# Design review: a nanobody against archaeal ribosomal protein uL24

Target, archaeal large ribosomal subunit protein uL24: MKSKKPKKQRKSQAKKPLHQRKRLVSAHLSKELMESLKRRSIPVRKGDSVKIMRGSFKGKSGKVVKVDLRKASVYIEKITRKKTDGSEVLVPINASNLLVTALDKSDERRLKGTR

Starting nanobody (VHH), 126 residues: QVQLVETGGGLVQPGGSLRLSCTASGFTQKPPTIRWVRQAPGKGLEWLSGIGVEIGSTTYADSVKGRFTISRDNAKNTLYLQMNSLQPDDTAVYFCAATQYLFDDSRGEWHVHKYWGQGTQVTVSS

In silico complex, binder last:
């Protein structure tokens, strides 16, 4: 049975300029940030604060230390596992499982404009 | 060999000041942050303050904000903690600590390396 609410609103504008392709790893913004920035998601960067929303680390938070664009994975401070040999490694977390709770402001151009 | 060495501890009267130093050596890459942590007698570890090596941003625990100031001298690879208005409950062993993330190309993994100094004793007493 098909839904009565079609969400297939296409953008009808085939005349849009070609976009420069850029590899990005994006995660959803917290409700507070969505309202402040008028967007639902943002490309994740080193230094951002994130909360894990799914998986074995659900509910944990930390700052992003690395982003792997190829695997769409994010490495978060203190989100680690111990291997059998005793070494500790960062766990890659898929960006789709993350919520951005604070942005790193060291790159002013990221947020465009003032302060 | 990686080392963090703390100096500057000692005995001081209430209301007094001390400056702690942490000299870092042997790192193959700069750690992303270096921080001060203390352990009071019979208590757990308490994070106090951190400073970003590349960006220089500083952070403080509420318990020391306004009294303690973290700074660094990159030329000497030395981190400082200026402690003012010291009180008896500031008595503790003070540690410098760093965390470093190193990529192991053969395994495709980011390995976590934690480093601690030996600590320096601060005693605040009449």
């Amino acid at each position: 049975m098909k839904s009565k609410k079609p969400k297939k609103q296409r953008k009808s504008q085939a005349k849009k300029p070609l976009h420069q392709r850029k590899r990005l790893v994006s995660a959803h913004l917290s409700k507070e940030l969505m309202e402040s920035l008028k967007r639902r998601s943002i490309p994740v960067r080193k230094g951002d604060s994130v909360k894990i929303m799914r998986g074995s680390f659900k509910g944990k938070s930390g700052k992003v230390v690395k982003v792997d664009l190829r695997k769409a994975s994010v490495y978060i401070e203190k989100i680690t596992r111990k291997k059998t040999d005793g070494s500790e490694v960062l766990v890659p977390i898929n960006a789709s499982n993350l919520l951005v709770t604070a942005l790193d402001k060291s790159d002013e151009r990221r947020l465009k404009g003032t302060r | 060999q990686v080392q963090l060495v703390e100096t500057g501890g000692g005995l001081v009267q209430p209301g007094g000041s001390l400056r702690l130093s942490c000299t870092a050596s042997g790192f193959t890459q700069k750690p992303p942050t270096i921080r001060w942590v203390r352990q009071a007698p019979g208590k757990g570890l308490e994070w106090l303050s951190g400073i970003g090596v590349e960006i220089g941003s500083t952070t403080y625990a509420d318990s020391v904000k306004g009294r303690f100031t973290i700074s660094r001298d990159n030329a000497k690879n030395t981190l400082y903690l200026q402690m003012n208005s010291l009180q008896p409950d500031d008595t503790a062993v003070y540690f410098c600590a760093a965390t470093q993330y190193l990529f192991d190309d053969s395994r495709g993994e980011w390995h976590v390396h934690k480093y601690w100094g030996q600590g320096t004793q601060v005693t605040v007493s009449s």

The site lies mostly on the target's strands, where Val65, Tyr75, Val89 and Leu90 offer packing surface among the charged Lys63, Lys66, Arg81, Lys83 and Glu88. Target Lys46 sits in a loop. The starting binder engages mainly through CDR3, whose Trp110 and Val112 form backbone hydrogen bonds with target Leu90 and Glu88, respectively. Numbering is sequential along each chain and follows no antibody scheme.

All structures and binding effects described here are computed, not measured. Each step applies one or more swaps to the reference, meaning the best design so far, and is judged against it.

## CDR3 along the target strand

Step 1. Introduced into the reference, Trp110Arg/Val112Leu severely impairs predicted binding. In the reference, binder Trp110 rests against target Lys66, Tyr75 and Leu90, while binder Val112 lies along target Glu88, Val89 and Leu90. The variant has no reliable pose, so its contacts are unknown. Arginine may be repelled by the nearby lysine, and leucine may suit a strand pairing less well than valine, but the effects cannot be separated. Both swaps are dropped.

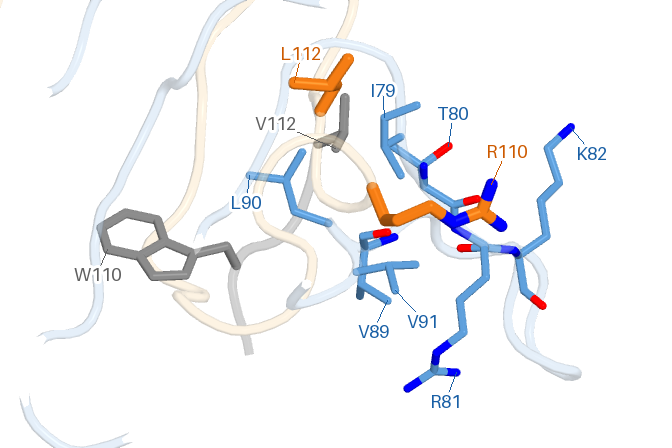
Trp110Arg/Val112Leu laid onto the reference pose near target Arg81, Val89 and Leu90, with old side chains in gray, new ones in orange and target residues in blue. In every panel, a dashed line is a polar contact in that particular model; some don't hold up in repeat predictions, and the text doesn't count them.

Step 2. Predicted affinity after Ile55Asn/Arg107Ser/Val112Phe is sharply reduced. Beforehand, Ile55 in CDR2 only grazes target Ser106, and Arg107 in CDR3 sits near the similarly charged target Lys83. Afterwards, the binder cannot be placed with confidence. A bulky ring at binder position 112 could disrupt the close backbone pairing, though this step does not isolate it. The reference stands.

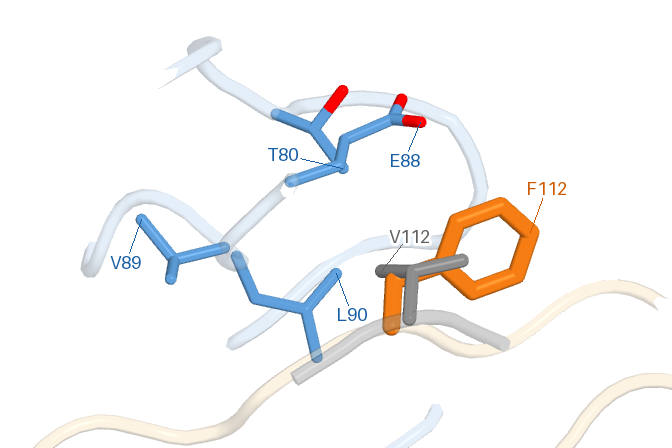
Val112Phe beside target Thr80, Glu88, Val89 and Leu90.

Step 3. Once His111Ile/Val112Lys is made, the binder is expected to grip the target far more loosely than the reference does. Both original CDR3 residues lean on target Val89, and no dependable pose emerges for their replacements. Lysine might seem a partner for target Glu88, but a long, charged chain is probably a poor substitute for valine against nonpolar neighbours. The histidine swap may also contribute, and neither is kept.

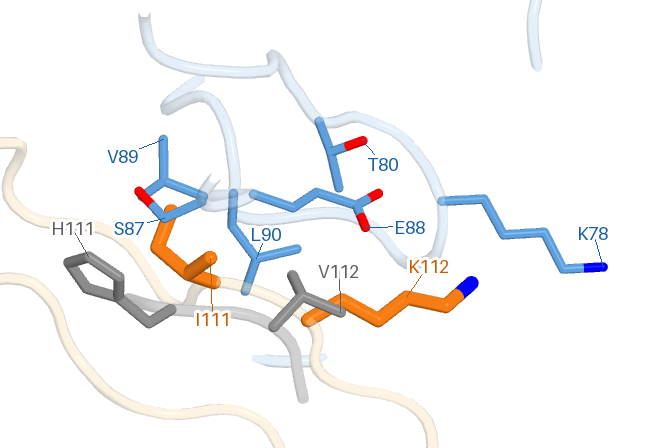
His111Ile/Val112Lys overlaid on the reference pose, with target Thr80, Glu88, Val89 and Leu90.

## CDR1, CDR2 and the edge by target Lys83

Step 4. Engineered into the reference, Gln29Glu leaves modelled binding about the same. This CDR1 position makes no lasting target contact as either glutamine or glutamate, so the added charge has no evident partner. The starting design remains the reference.

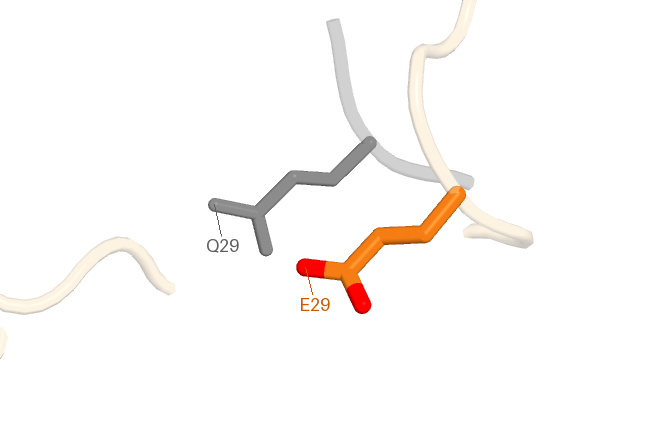
Gln29Glu, with no target residue near enough to be drawn.

Step 5. With Gln29Glu/Gly52Asp/Arg107Ser, the predicted affinity of the binder rises. Binder positions 29 in CDR1 and 52 in CDR2 have no steady contact before or after. In CDR3, the arginine beside target Lys83 gives way to a small, neutral serine that just brushes it. Relief of charge repulsion is a plausible reason, although Arg107Ser is never tested alone and also appears in the unfavorable step 2. All three swaps enter the reference.

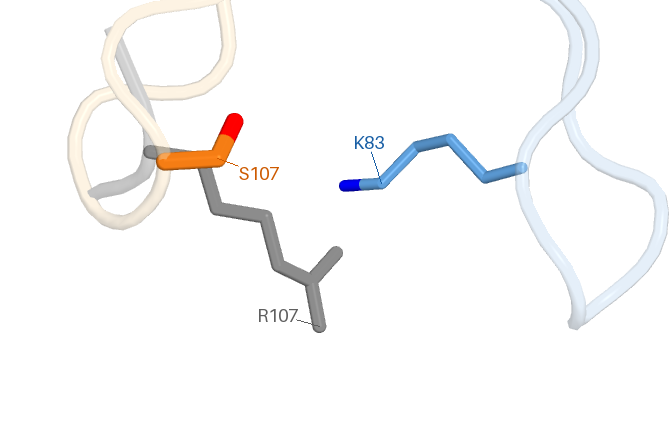
Arg107Ser next to target Lys83.

## The aromatic residues and glutamate of CDR3

Step 6. Tyr101Lys/Trp110Glu/His111Lys, applied to the reference, yields a far looser binder in the prediction. Binder Tyr101 normally covers target Val65 and Leu90, while binder Trp110 and His111 extend the packing over target Lys66, Tyr75 and Val89. With all three rings replaced by flexible, charged chains, no convincing pose remains. Lost packing is a likely cause, but no single swap can be blamed. The set is discarded.

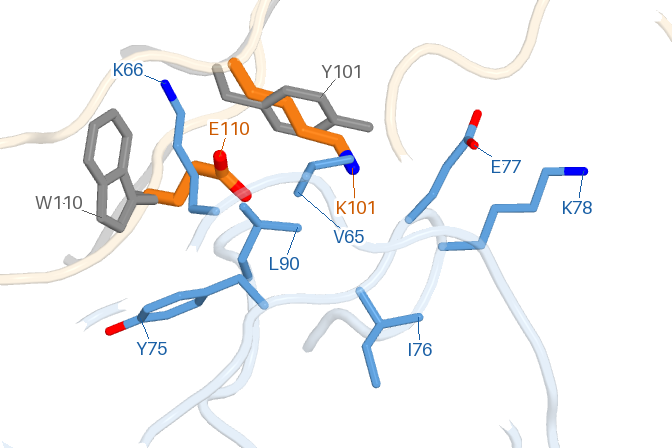
Tyr101Lys/Trp110Glu placed on the reference pose, facing target Val65, Lys66, Tyr75 and Leu90.

Step 7. Swapped into the reference, Glu109Gln greatly weakens computed binding. Binder Glu109 forms salt bridges with target Arg81 and Lys83 and lies against target Val89, whereas the glutamine variant has no trustworthy pose. Glutamine keeps nearly the same size and shape but lacks the charge, which suggests that the salt bridges help anchor CDR3. The glutamate stays.

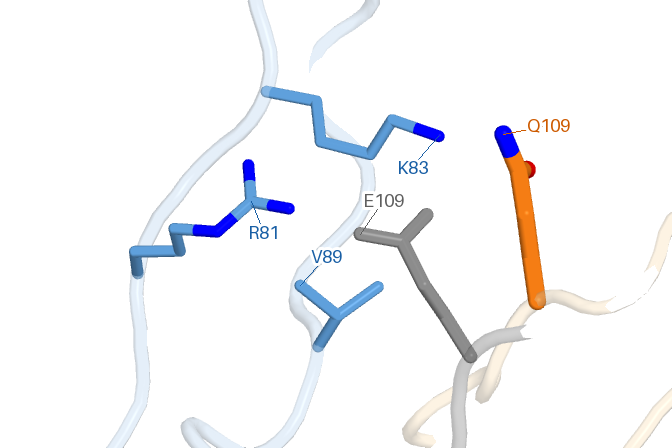
Glu109Gln superimposed on the reference pose, with target Arg81, Lys83 and Val89.

Step 8. Modelled affinity after Trp110Val is essentially unchanged. Valine retains the packing against target Tyr75 and Leu90 and the backbone bond to the latter, but no longer reaches target Lys66. Elsewhere, binder Phe103 meets that lysine, the backbone of binder Gly108 hydrogen-bonds to target Tyr75, and binder Asp52 pairs with target Lys63. These gains may offset the loss of the ring. The swap is not carried forward.

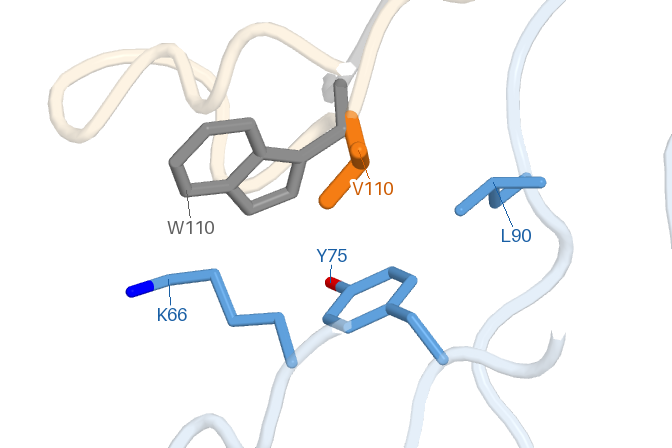
Trp110Val against target Lys66, Tyr75 and Leu90.

## CDR1 position 34 and the patch at target Tyr75

Step 9. Once Ile34Glu is made, the binder is predicted to hold the target more tightly than the reference does. Neither side chain at this CDR1 position touches the target consistently, so direct contacts do not explain the gain. Longer-range attraction to a basic target or a change in how the binder's loops sit are possibilities only. Glu34 joins the reference.

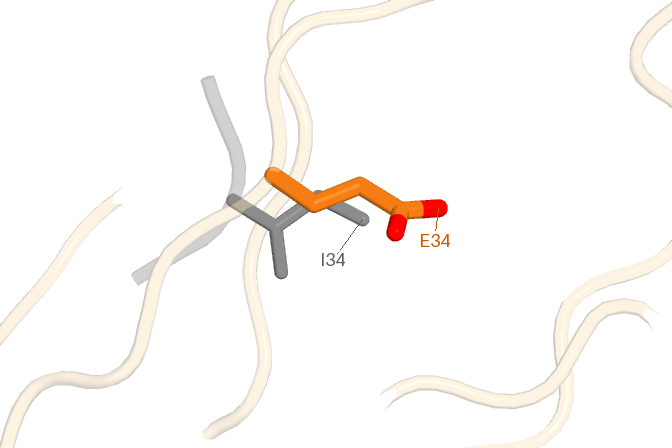
Ile34Glu, with no target residue within drawing range.

Step 10. Built into this updated reference, Trp110Val loosens predicted binding. As before, valine keeps the contacts with target Tyr75 and Leu90, and binder Phe103 takes over at target Lys66. This time the other gains of step 8 do not appear, and binder Asp52 loses the salt bridge to target Lys46 that it makes in the current reference. The cost of a smaller side chain here seems to depend on the rest of the binder. Tryptophan is retained.

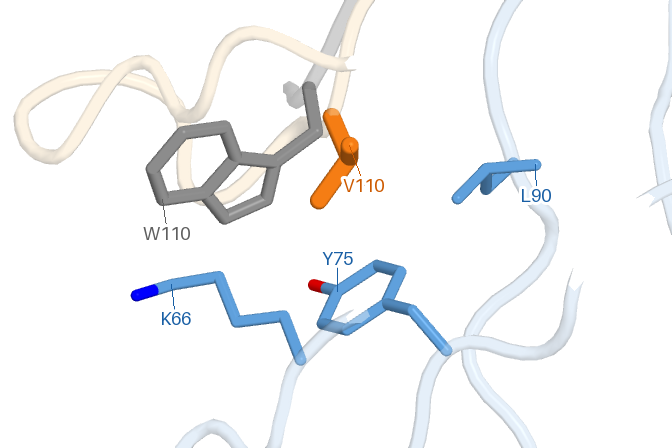
Trp110Val with target Lys66, Tyr75 and Leu90 alongside.

## CDR2 at target Lys46, and the CDR3 strand contacts

Step 11. With Ile55Thr/Ser107Asp/Val112Asn, computed affinity falls steeply. Binder Thr55 gives up the packing that isoleucine now makes against target Lys46, while binder Asp107 gains a salt bridge to target Lys83. Binder Asn112 keeps its backbone bond and packing with target Glu88 and adds a hydrogen bond there, but leaves target Val89 and Leu90.

The pose shifts, breaking the salt bridges from binder Asp52 and Glu54 to target Lys46 and from binder Glu109 to target Lys83. The new polar contacts apparently fail to repay these losses, and none of the swaps is kept.

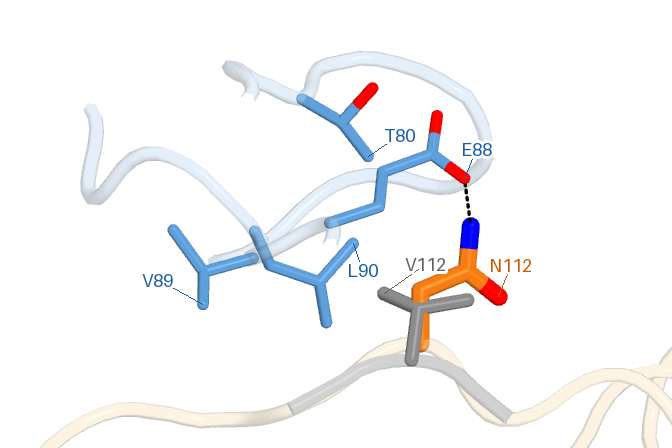
Val112Asn near target Thr80, Glu88, Val89 and Leu90.

Step 12. Asp52Asn, applied to the reference, yields what is expected to be a looser binder. The CDR2 aspartate pairs with target Lys46, whereas the similarly sized but neutral asparagine finds no stable partner. The binder also moves, and its Ile55 comes away from the same lysine. The charge therefore appears to help hold CDR2 against this target loop, and Asp52 stays.

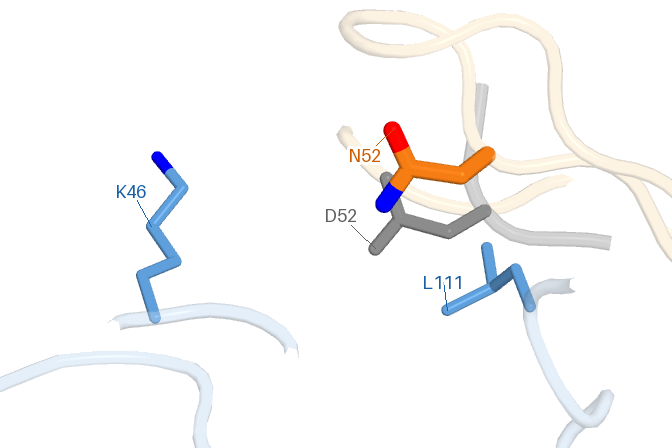
Asp52Asn with target Lys46 and Leu111.

Step 13. Placed in the reference, Asp52Ser/Glu109Asn/Trp110Leu impairs modelled binding. Binder Leu110 keeps the same partners as tryptophan. Binder Asn109 still touches target Val89 but lacks the salt bridges to target Arg81 and Lys83, and binder positions 52 and 55 both lose target Lys46. The missing charge pairs are the likeliest cause, though the contacts do not explain why this set costs less than Glu109Gln alone did. The reference is unchanged.

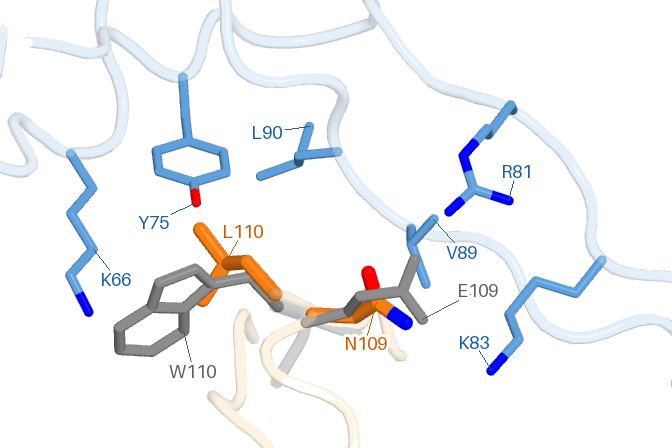
Glu109Asn/Trp110Leu among target Lys66, Tyr75, Arg81, Lys83, Val89 and Leu90.

## Around target Lys66, Lys63 and Glu88

Step 14. Predicted affinity after Pro32Asp/Ile55Ser is improved. In CDR1, a proline with no regular contact becomes an aspartate that forms a salt bridge with target Lys66, and binder Tyr101 now packs against that lysine too. In CDR2, serine surrenders isoleucine's contact with target Lys46. The new charge pair plausibly outweighs that loss, although neither swap is tested alone. Both are carried forward.

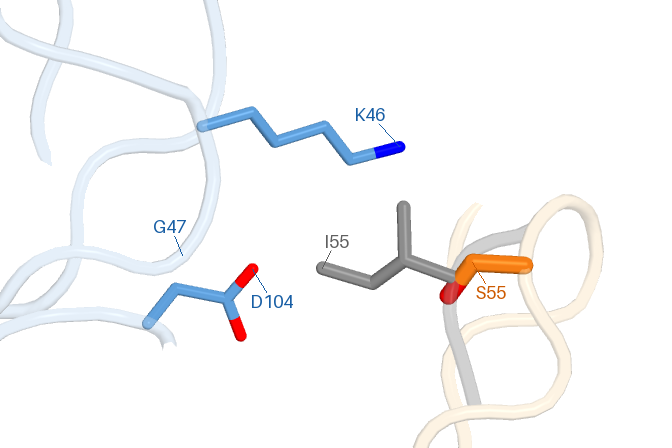
Ile55Ser near target Lys46, Gly47 and Asp104.

Step 15. Once Tyr101Ser is made, the binder is expected to hold the target much more loosely than the reference does. The CDR3 tyrosine spans target Val65, Lys66 and Leu90, while serine only skims the latter two. The pose changes, and binder Asp52 parts from target Lys46. The large ring seems both to cover nonpolar surface and to set the binder's orientation. Tyrosine is kept.

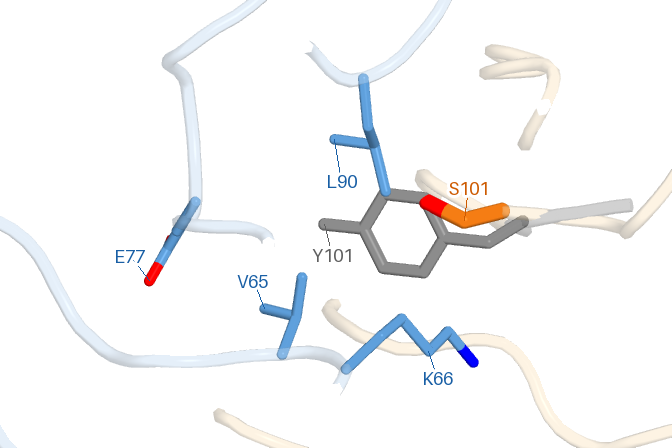
Tyr101Ser facing target Val65, Lys66, Glu77 and Leu90.

Step 16. Engineered into the reference, Asp52Glu/Lys114Tyr roughly preserves predicted binding. The longer CDR2 acid trades target Lys46 for target Lys63 and comes near the negatively charged target Asp104. In CDR3, Lys114 formed a salt bridge with target Glu88 at the start but by now scarcely reaches it, whereas tyrosine packs against it and adds a hydrogen bond. Gains and losses may cancel, or each may be small. Neither swap is adopted.

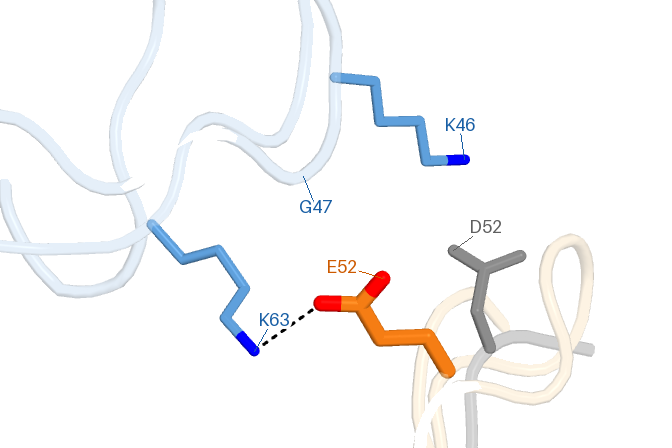
Asp52Glu with target Lys46, Gly47 and Lys63.

## The interface as a whole

The best design overall is the reference set in step 14, which ranks far above the start in predicted binding. It carries Gln29Glu/Pro32Asp/Ile34Glu/Gly52Asp/Ile55Ser/Arg107Ser, and its interface is modelled with confidence.

Final sequence: QVQLVETGGGLVQPGGSLRLSCTASGFTEKPDTERWVRQAPGKGLEWLSGIDVESGSTTYADSVKGRFTISRDNAKNTLYLQMNSLQPDDTAVYFCAATQYLFDDSSGEWHVHKYWGQGTQVTVSS

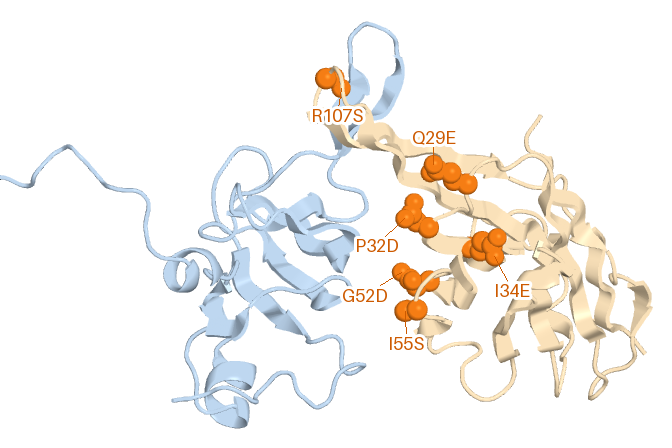
The whole final complex, with the target in pale blue, the binder in pale orange and side chains that differ from the start as orange spheres.

The predictions favor a CDR3 that pairs its backbone with target Glu88 and Leu90 and covers the nonpolar surface nearby. Binder position 101 appears to need a large side chain such as tyrosine over target Val65, Lys66 and Leu90. Tryptophan is the safest choice at binder position 110, since valine matches it in one background and falls short in another. Compact, nonpolar valine is favored at binder position 112: variants with leucine, phenylalanine, lysine or asparagine all fare far worse, though each carries other swaps. Binder His111, against target Val89, is likewise never varied alone.

Around this core, the predictions favor acids facing the target's basic residues: binder Glu109 at target Arg81 and Lys83, binder Asp52 and Glu54 at target Lys46, and binder Asp32 at target Lys66. Single swaps support the charges at positions 109 and 52 most directly. Binder Glu34 also helps without a visible partner, but Gln29Glu alone shows that an extra acid is no guarantee of a gain. The changes to avoid are neutralizing the paired acids, replacing the core packing residues with charged or small polar ones and, more tentatively, placing a positive charge beside target Lys83.